# Tuning a minibinder against PtsN

The target is the bacterial PTS IIA-like nitrogen-regulatory protein PtsN.

Target sequence: MSILSLLSSDRVFNNLEGGSKKRTLEIISEHLAQSHSDLAEEAVFSGLINRERLGSTGIGDGVAIPHCRLPGLQEAVGVFVRLATPVDFDAIDNRPVDLMFFLLVPEDACDQHLATLGALAEAFSKEENRNKMRSAASDSELMQILESTFN

Starting binder sequence: SKSIEEMMVEDVGELLSQKIANKDLNEKELKKEARKIFKIVFYLFFGYTDKEKEDRLFKEVYKIVKKNYKEYRYEYLKKKLQ

A model of the two together, with the target as the first chain:
């Protein structure tokens, strides 16, 4: 399964101003609802927040993987975000987060996202990958880095 | 129906077998590397930590990784030489 198949150029953000954990989740939920007719902003945001309440998806080293299942979603959707200013995320290492991969999955395909979460966790575990992502000068360059990382 | 735990063991076991093969690791190092990533996947999926459940599931995951590592390592090296 390819992580790249989850992304598109309009779902890669370099230097986004998030402000906070909650606000960043709201911003991305809003963007997805504007670009995907099968997604309601409130459903996306609620799904992401409800997952965060179980325990933060901040996995350390400035990385978070917000994710949830969404009723009515037809196929899995990914969003990559690099924040201009790291935000508190209650991450397991207590460091603020600036790199995020949002993963939204259909309810009927939830089995498939275990492998996806594993692939994301493995890729983000490498300092060289995180350093390249943090060096991007534009959304376009960030997409190119992601293409080389997840190919 | 297949349980969440069974799916985690099968899917994560296969993933780790493939992803760790790019490193030349002895058995101790292989287990340590596999557990590091498995711990993160466990936390992301369940949203909590539970040492007993993690250890039980990882034991099953590691059986898959150990079984498959030599073959995936061989295939990785074969491609690199071509």
């Amino acid at each position: 399964m390819s992580i790249l198949s989850l992304l598109s150029s309009d779902r890669v953000f370099n230097n986004l101003e998030g402000g906070s954990k909650k606000r960043t989740l709201e911003i991305i939920s809003e963007h997805l609802a504007q670009s995907h007719s099968d997604l309601a902003e409130e459903a996306v945001f609620s799904g992401l927040i409800n997952r965060e309440r179980l325990g933060s998806t901040g996995i350390g080293d400035g990385v978070a993987i917000p994710h949830c299942r969404l009723p009515g979603l037809q196929e899995a959707v990914g969003v990559f975000v690099r924040l201009a200013t790291p935000v508190d995320f209650d991450a397991i290492d207590n460091r603020p987060v600036d790199l995020m991969f949002f993963l939204l999955v259909p309810e009927d395909a939830c089995d498939q996202h275990l492998a996806t979460l594993g692939a994301l966790a493995e890729a983000f575990s490498k300092e060289e990958n995180r350093n390249k992502m943090r060096s991007a000068a534009s959304d376009s360059e960030l997409m190119q880095i992601l293409e080389s990382t997840f190919n | 129906s297949k349980s969440i735990e069974e799916m985690m063991v099968e899917d994560v076991g296969e993933l780790l077998s493939q992803k760790i093969a790019n490193k030349d690791l002895n058995e101790k190092e292989l287990k340590k590397e596999a557990r590091k990533i498995f711990k993160i996947v466990f936390y992301l999926f369940f949203g909590y930590t539970d040492k007993e459940k993690e250890d039980r599931l990882f034991k099953e995951v590691y059986k898959i990784v150990k079984k498959n590592y030599k073959e995936y390592r061989y295939e990785y090296l074969k491609k690199k030489l071509q």

All structures and outcomes here come from computed models of the complex, not from measurements.

## 1. L44A

What happens when Leu44, in the binder's second helix, is trimmed to alanine?

Prediction: The modelled interface deteriorates sharply. Leu44 nestles among the target's Thr57, Ile59, Ile65 and His67, while its backbone hydrogen-bonds to Arg51 and His67. The mutant cannot be placed reliably. Alanine could make the same backbone bonds, so lost hydrophobic bulk is the likely cause.

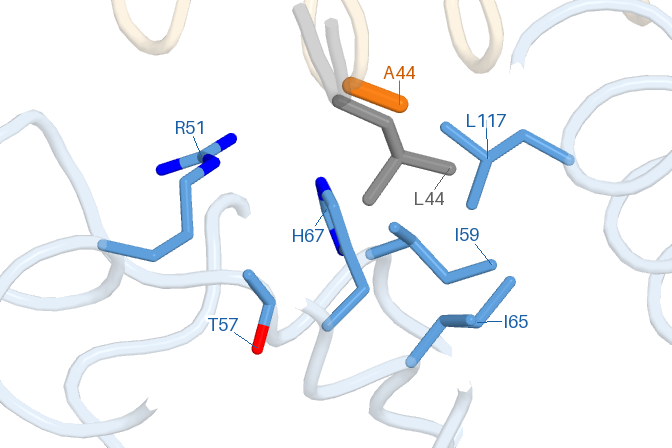
L44A, with the old side chain in gray, the new one in orange, and target residues including Ile59, Ile65 and His67 in blue. In every panel, a dashed line is a polar contact in that particular model; the text goes by what most predictions agree on, which may be fewer bonds.

## 2. Y43S

Can serine, which also carries a hydroxyl, replace the binder's neighboring Tyr43?

Prediction: This is expected to hurt badly. Tyr43 lies against target Ser56 and Ile92, hydrogen-bonding to the Ser56 backbone and, through its own backbone, to Arg51. Serine yields no dependable complex, probably because it is too short to reach the same partners.

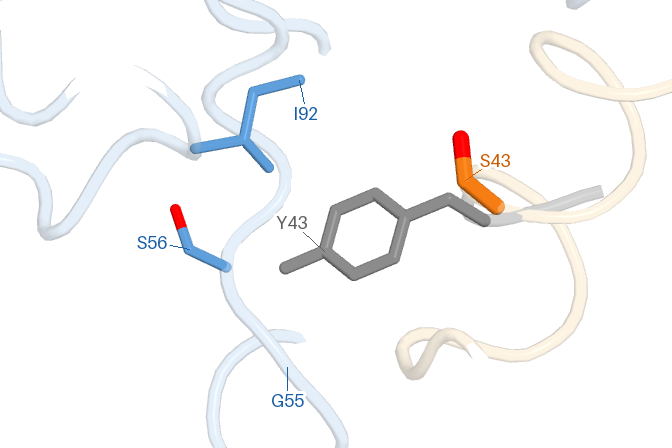
Y43S beside target Gly55, Ser56 and Ile92.

## 3. L15Q

How does glutamine fare in place of Leu15, in the binder's first helix?

Prediction: The modelled interface deteriorates. Leu15 covers target Gly118 and Ala119, and with glutamine the binder's position becomes uncertain. That flat helical patch presumably offers little to a long, polar side chain.

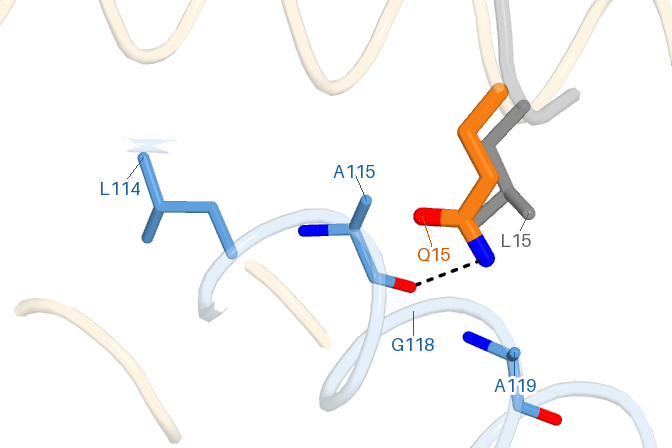
L15Q with target Leu114, Ala115, Gly118 and Ala119.

## 4. M8Y+L15F+F45L

What if the first helix gains two aromatic rings while the second loses one?

Prediction: The combination is expected to hurt severely. In the parent, the best design so far, Met8 meets target Leu114, Leu15 meets Gly118 and Ala119, and Phe45 meets His113 and Leu114. No convincing arrangement survives. Reshaping so much of this face may spoil the fit, but no single substitution can be blamed.

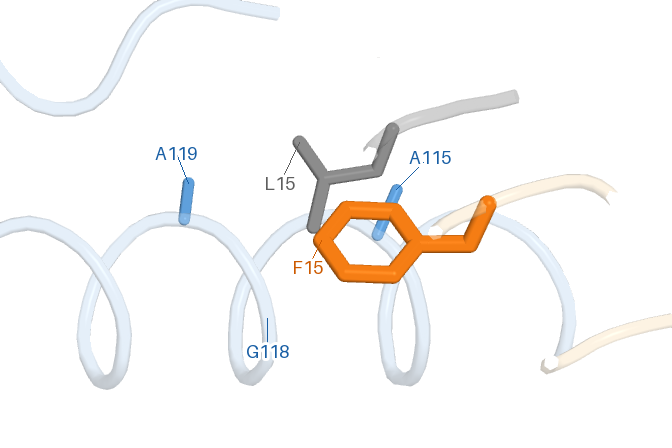
L15F near target Ala115, Gly118 and Ala119.

## 5. Y43F

What follows from removing only the hydroxyl of binder Tyr43?

Prediction: The modelled interface deteriorates, though less than with serine. Phenylalanine keeps the ring but cannot make the side-chain hydrogen bond to the target's Ser56 backbone, and its placement is unreliable. Ring and hydroxyl both appear to contribute.

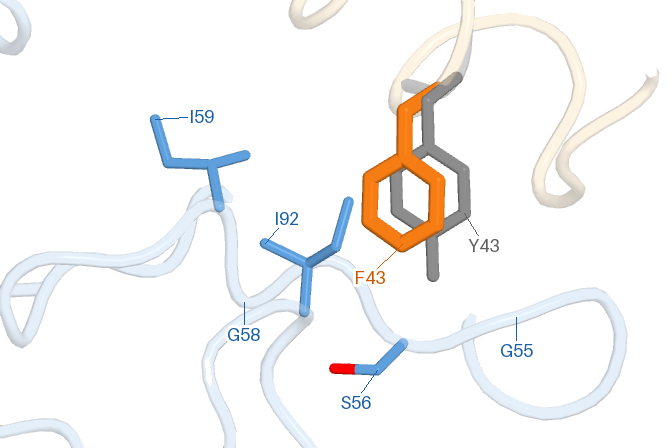
Y43F with target residues including Ser56, Ile59 and Ile92.

## 6. L15T

How does the small, branched threonine do at binder position 15?

Prediction: The modelled interface improves. Thr15 still covers target Gly118 and Ala119, and contacts appear elsewhere: binder Asp11 with target Asp111, Ile37 with Ala121, and Val41 with Leu117. A side chain shorter than leucine or glutamine may let both helices settle closer. L15T is carried forward.

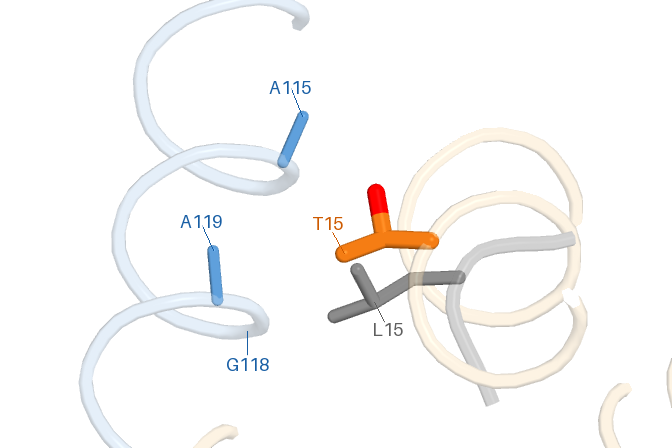
L15T facing target Ala115, Gly118 and Ala119.

## 7. I40Q

What does an amide do in place of Ile40, in the binder's second helix?

Prediction: It is expected to hurt. Ile40 bridges the target's loop residue Ile59 and helix residue Ala121. Gln40 finds no lasting partner, and the binder sits differently, suggesting that this nonpolar spot needs a nonpolar occupant.

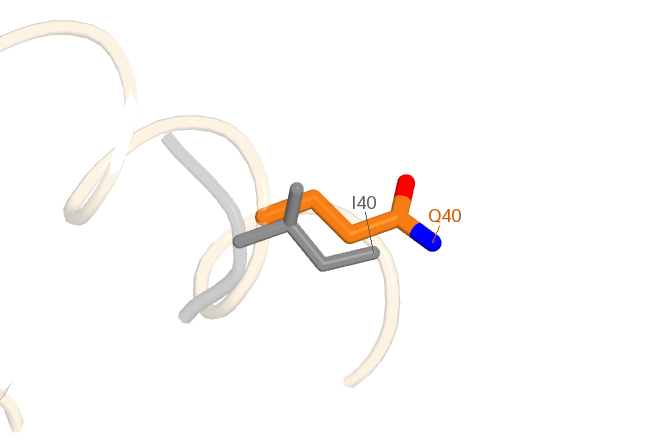
I40Q, with the old binder overlaid on the new pose and no target residue near enough to draw.

## 8. F45D

Can aspartate stand in for Phe45 on the same binder helix?

Prediction: The modelled interface deteriorates greatly. The parent's ring rests against target Cys110, His113, Leu114 and Leu117, whereas the mutant has no trustworthy placement. A short carboxylate would leave this largely hydrophobic surface unfilled and would probably be costly to bury.

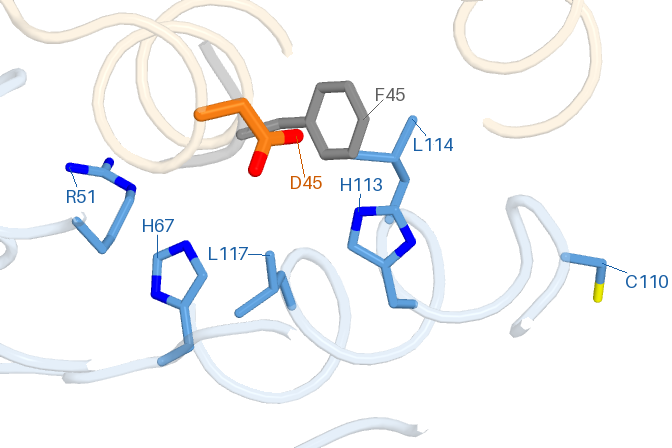
F45D among target residues including Cys110, His113, Leu114 and Leu117.

## 9. Y43I

Would a branched hydrophobic side chain suit binder position 43?

Prediction: Isoleucine is expected to hurt a great deal. Tyrosine's contacts with target Arg51, Ser56 and Ile92 give way to an ill-defined complex. Taken with serine and phenylalanine, this suggests that neither a hydroxyl nor hydrophobicity alone is enough.

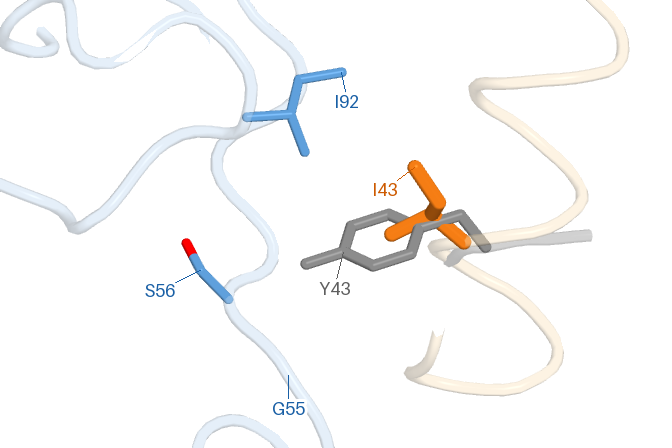
Y43I next to target Gly55, Ser56 and Ile92.

## 10. D11S

What happens when Asp11, in the binder's first helix, becomes serine?

Prediction: The modelled interface improves greatly. Asp11 holds its negative charge close to target Asp111. Ser11 keeps that contact, hydrogen-bonds to the Asp111 backbone and also meets target Ala115. A small neutral residue seems to fit better than a carboxylate held so near the helix. D11S joins L15T in the parent.

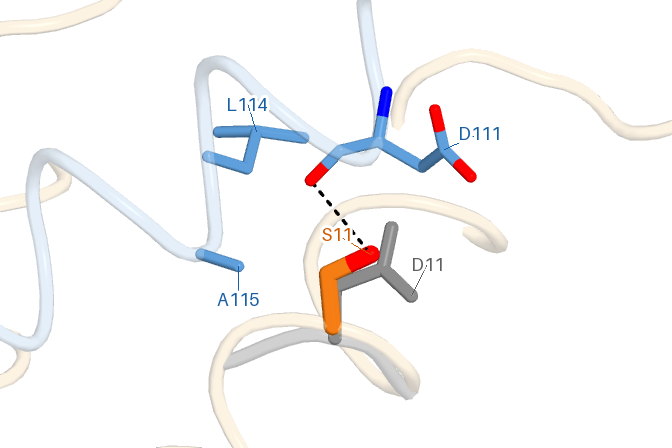
D11S with target Asp111, Leu114 and Ala115.

## 11. K19E+N22S+Y43K

How do two substitutions late in the first helix combine with lysine at binder position 43?

Prediction: Together they are expected to hurt badly. Replacing Lys19 with glutamate adds contact with target Ala119 but sets an acid beside target Glu122. Lys43 keeps tyrosine's hydrogen bonds and its contact with target Ile92, yet no longer lies against Ser56. Binder Ser22 gains a hydrogen bond to target Lys126, and binder Lys23 a salt bridge to Glu122. Repulsion, the missing ring or both may outweigh those gains.

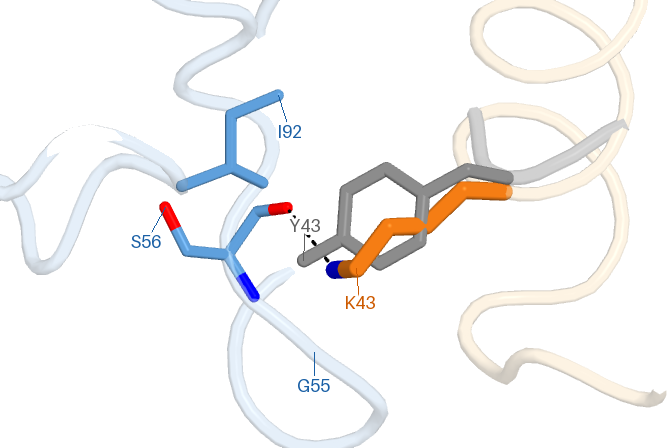
Y43K alongside target Gly55, Ser56 and Ile92.

## 12. V12F

What comes of enlarging Val12, in the binder's first helix, to phenylalanine?

Prediction: The modelled interface deteriorates steeply. Val12 only grazes target Leu114. Phe12 reaches target Gly118, which binder Thr15 then loses, although binder Lys19 picks up Ala119. The ring plausibly acts as a wedge where the helices need to lie close.

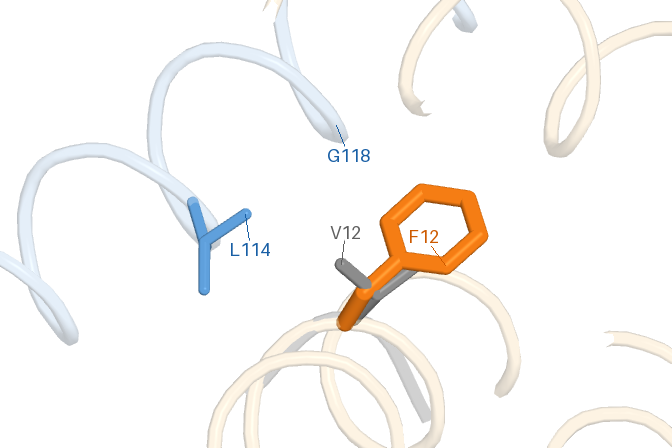
V12F near target Leu114 and Gly118.

## 13. K19V+I40Y+G47Y

What if valine enters the first helix while tyrosines enter the second helix and the loop beyond it?

Prediction: This set is expected to hurt severely. In the parent, Lys19 meets target Glu122, Ile40 meets Ile59 and Ala121, and Gly47 skims Arg51, Leu54 and Gly55. Where the mutant sits is unclear. Either tyrosine might crowd the interface, but the three effects cannot be separated.

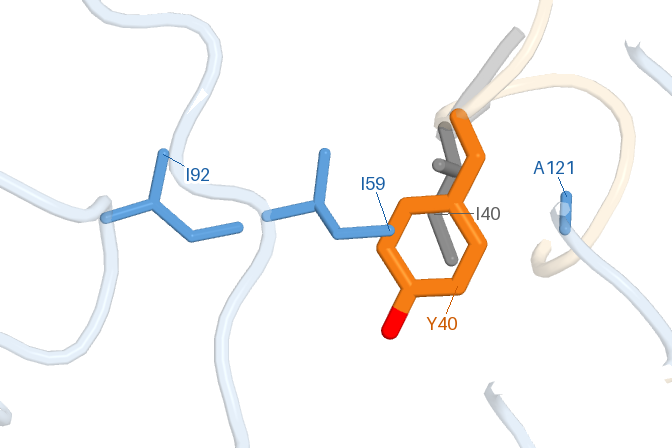
I40Y with target Ile59, Ile92 and Ala121.

## 14. E33D

What is the effect of shortening Glu33, in the binder's second helix, while keeping its charge?

Prediction: The modelled interface is essentially unchanged. Glu33 merely brushes target Ser125, and Asp33 has no consistent partner, so little seems to be at stake. The parent keeps glutamate.

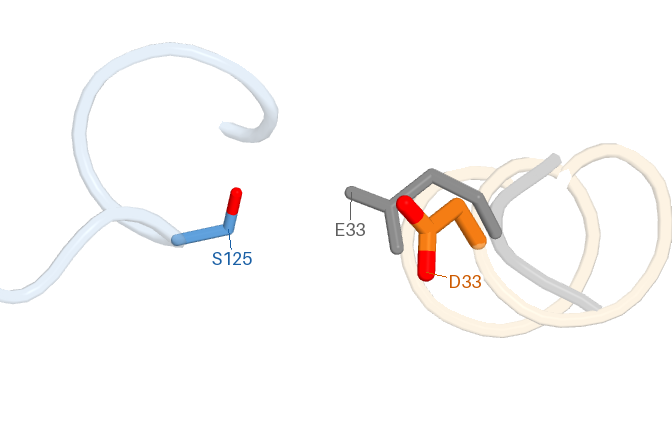
E33D beside target Ser125.

## 15. I37Y

How does tyrosine fare in place of binder Ile37, one helical turn along?

Prediction: A large deterioration of the modelled interface follows. Ile37 sits against target Ala121 and Glu122, whereas Tyr37 moves to Gly118. Binder Ser11 gains target Leu114, but Thr15 loses Gly118 and Ala119, and Val41 loses Leu117. As at position 12, a ring over Gly118 appears to displace its neighbors.

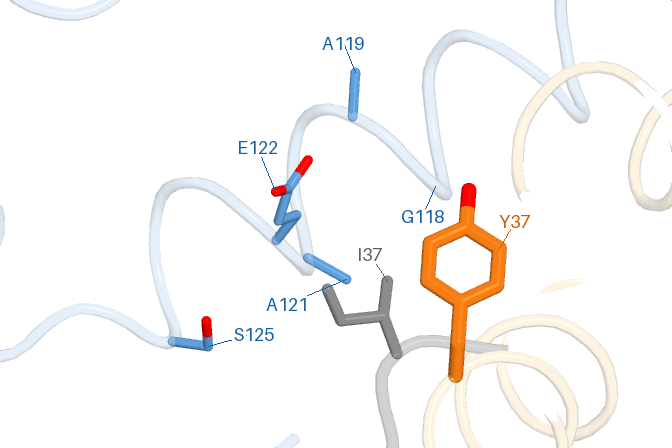
I37Y with target residues including Gly118, Ala121 and Glu122.

## 16. N22S+K23E+E33K

What happens when serine at the end of the first helix accompanies charge reversals in the adjoining loop and the second helix?

Prediction: The trio is expected to help. All three original residues make only glancing contact. Ser22 now hydrogen-bonds to target Lys126, and Glu23 leans on that lysine despite the like charge of target Glu122 nearby. Lys33 just skims Ser125 and Lys126. Engaging Lys126 may explain the gain, though no substitution is tested alone. All three enter the parent.

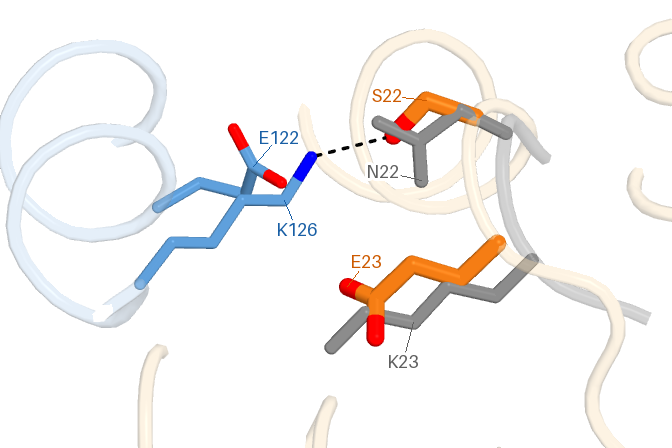
K23E and N22S with target Glu122 and Lys126.

## 17. S11E

What does glutamate do at binder position 11?

Prediction: The modelled interface stays about the same. In this parent, Ser11 touches target Asp111 and Ala115 without its earlier hydrogen bond. Glu11 keeps both contacts despite bringing like charge near Asp111, while binder Thr15 loses Ala115. Charge alone therefore seems not to explain aspartate's poorer showing, and the longer glutamate may position its carboxylate more freely. Ser11 stays.

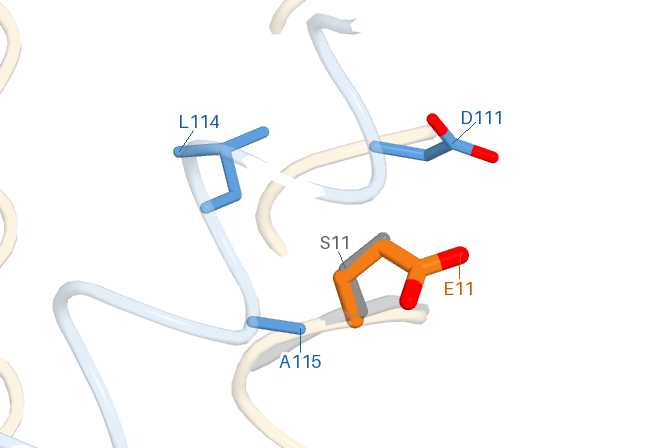
S11E near target Asp111, Leu114 and Ala115.

## What PtsN wants from a binder

The best design overall is mutant 16, which carries D11S+L15T+N22S+K23E+E33K. Its interface is confidently modelled and greatly improved over the start.

Final sequence: SKSIEEMMVESVGETLSQKIASEDLNEKELKKKARKIFKIVFYLFFGYTDKEKEDRLFKEVYKIVKKNYKEYRYEYLKKKLQ

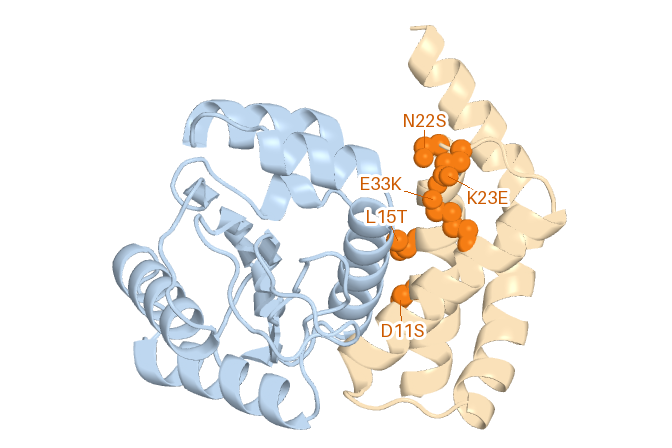
The whole final complex, with the target in pale blue, the binder in pale orange and side chains that differ from the start as orange spheres.

The predictions favor a hydrophobic anchor on the binder's second helix. Leu44 fills the site around target Ile59, Ile65 and His67, Phe45 covers Cys110, His113, Leu114 and Leu117, and Tyr43 offers both ring and hydroxyl to the Ser56 loop. The binder's aliphatic Ile37, Ile40 and Val41 complete this face.

On the first helix, they favor compact side chains: serine at 11, where glutamate is also tolerated, valine at 12 and threonine at 15. At the rim, they favor the combination of Ser22, Glu23 and Lys33 near target Lys126.

They disfavor shrinking the anchor residues or making the hydrophobic ones polar, placing aspartate at 11 or glutamine at 15, and pushing aromatic rings toward target Gly118.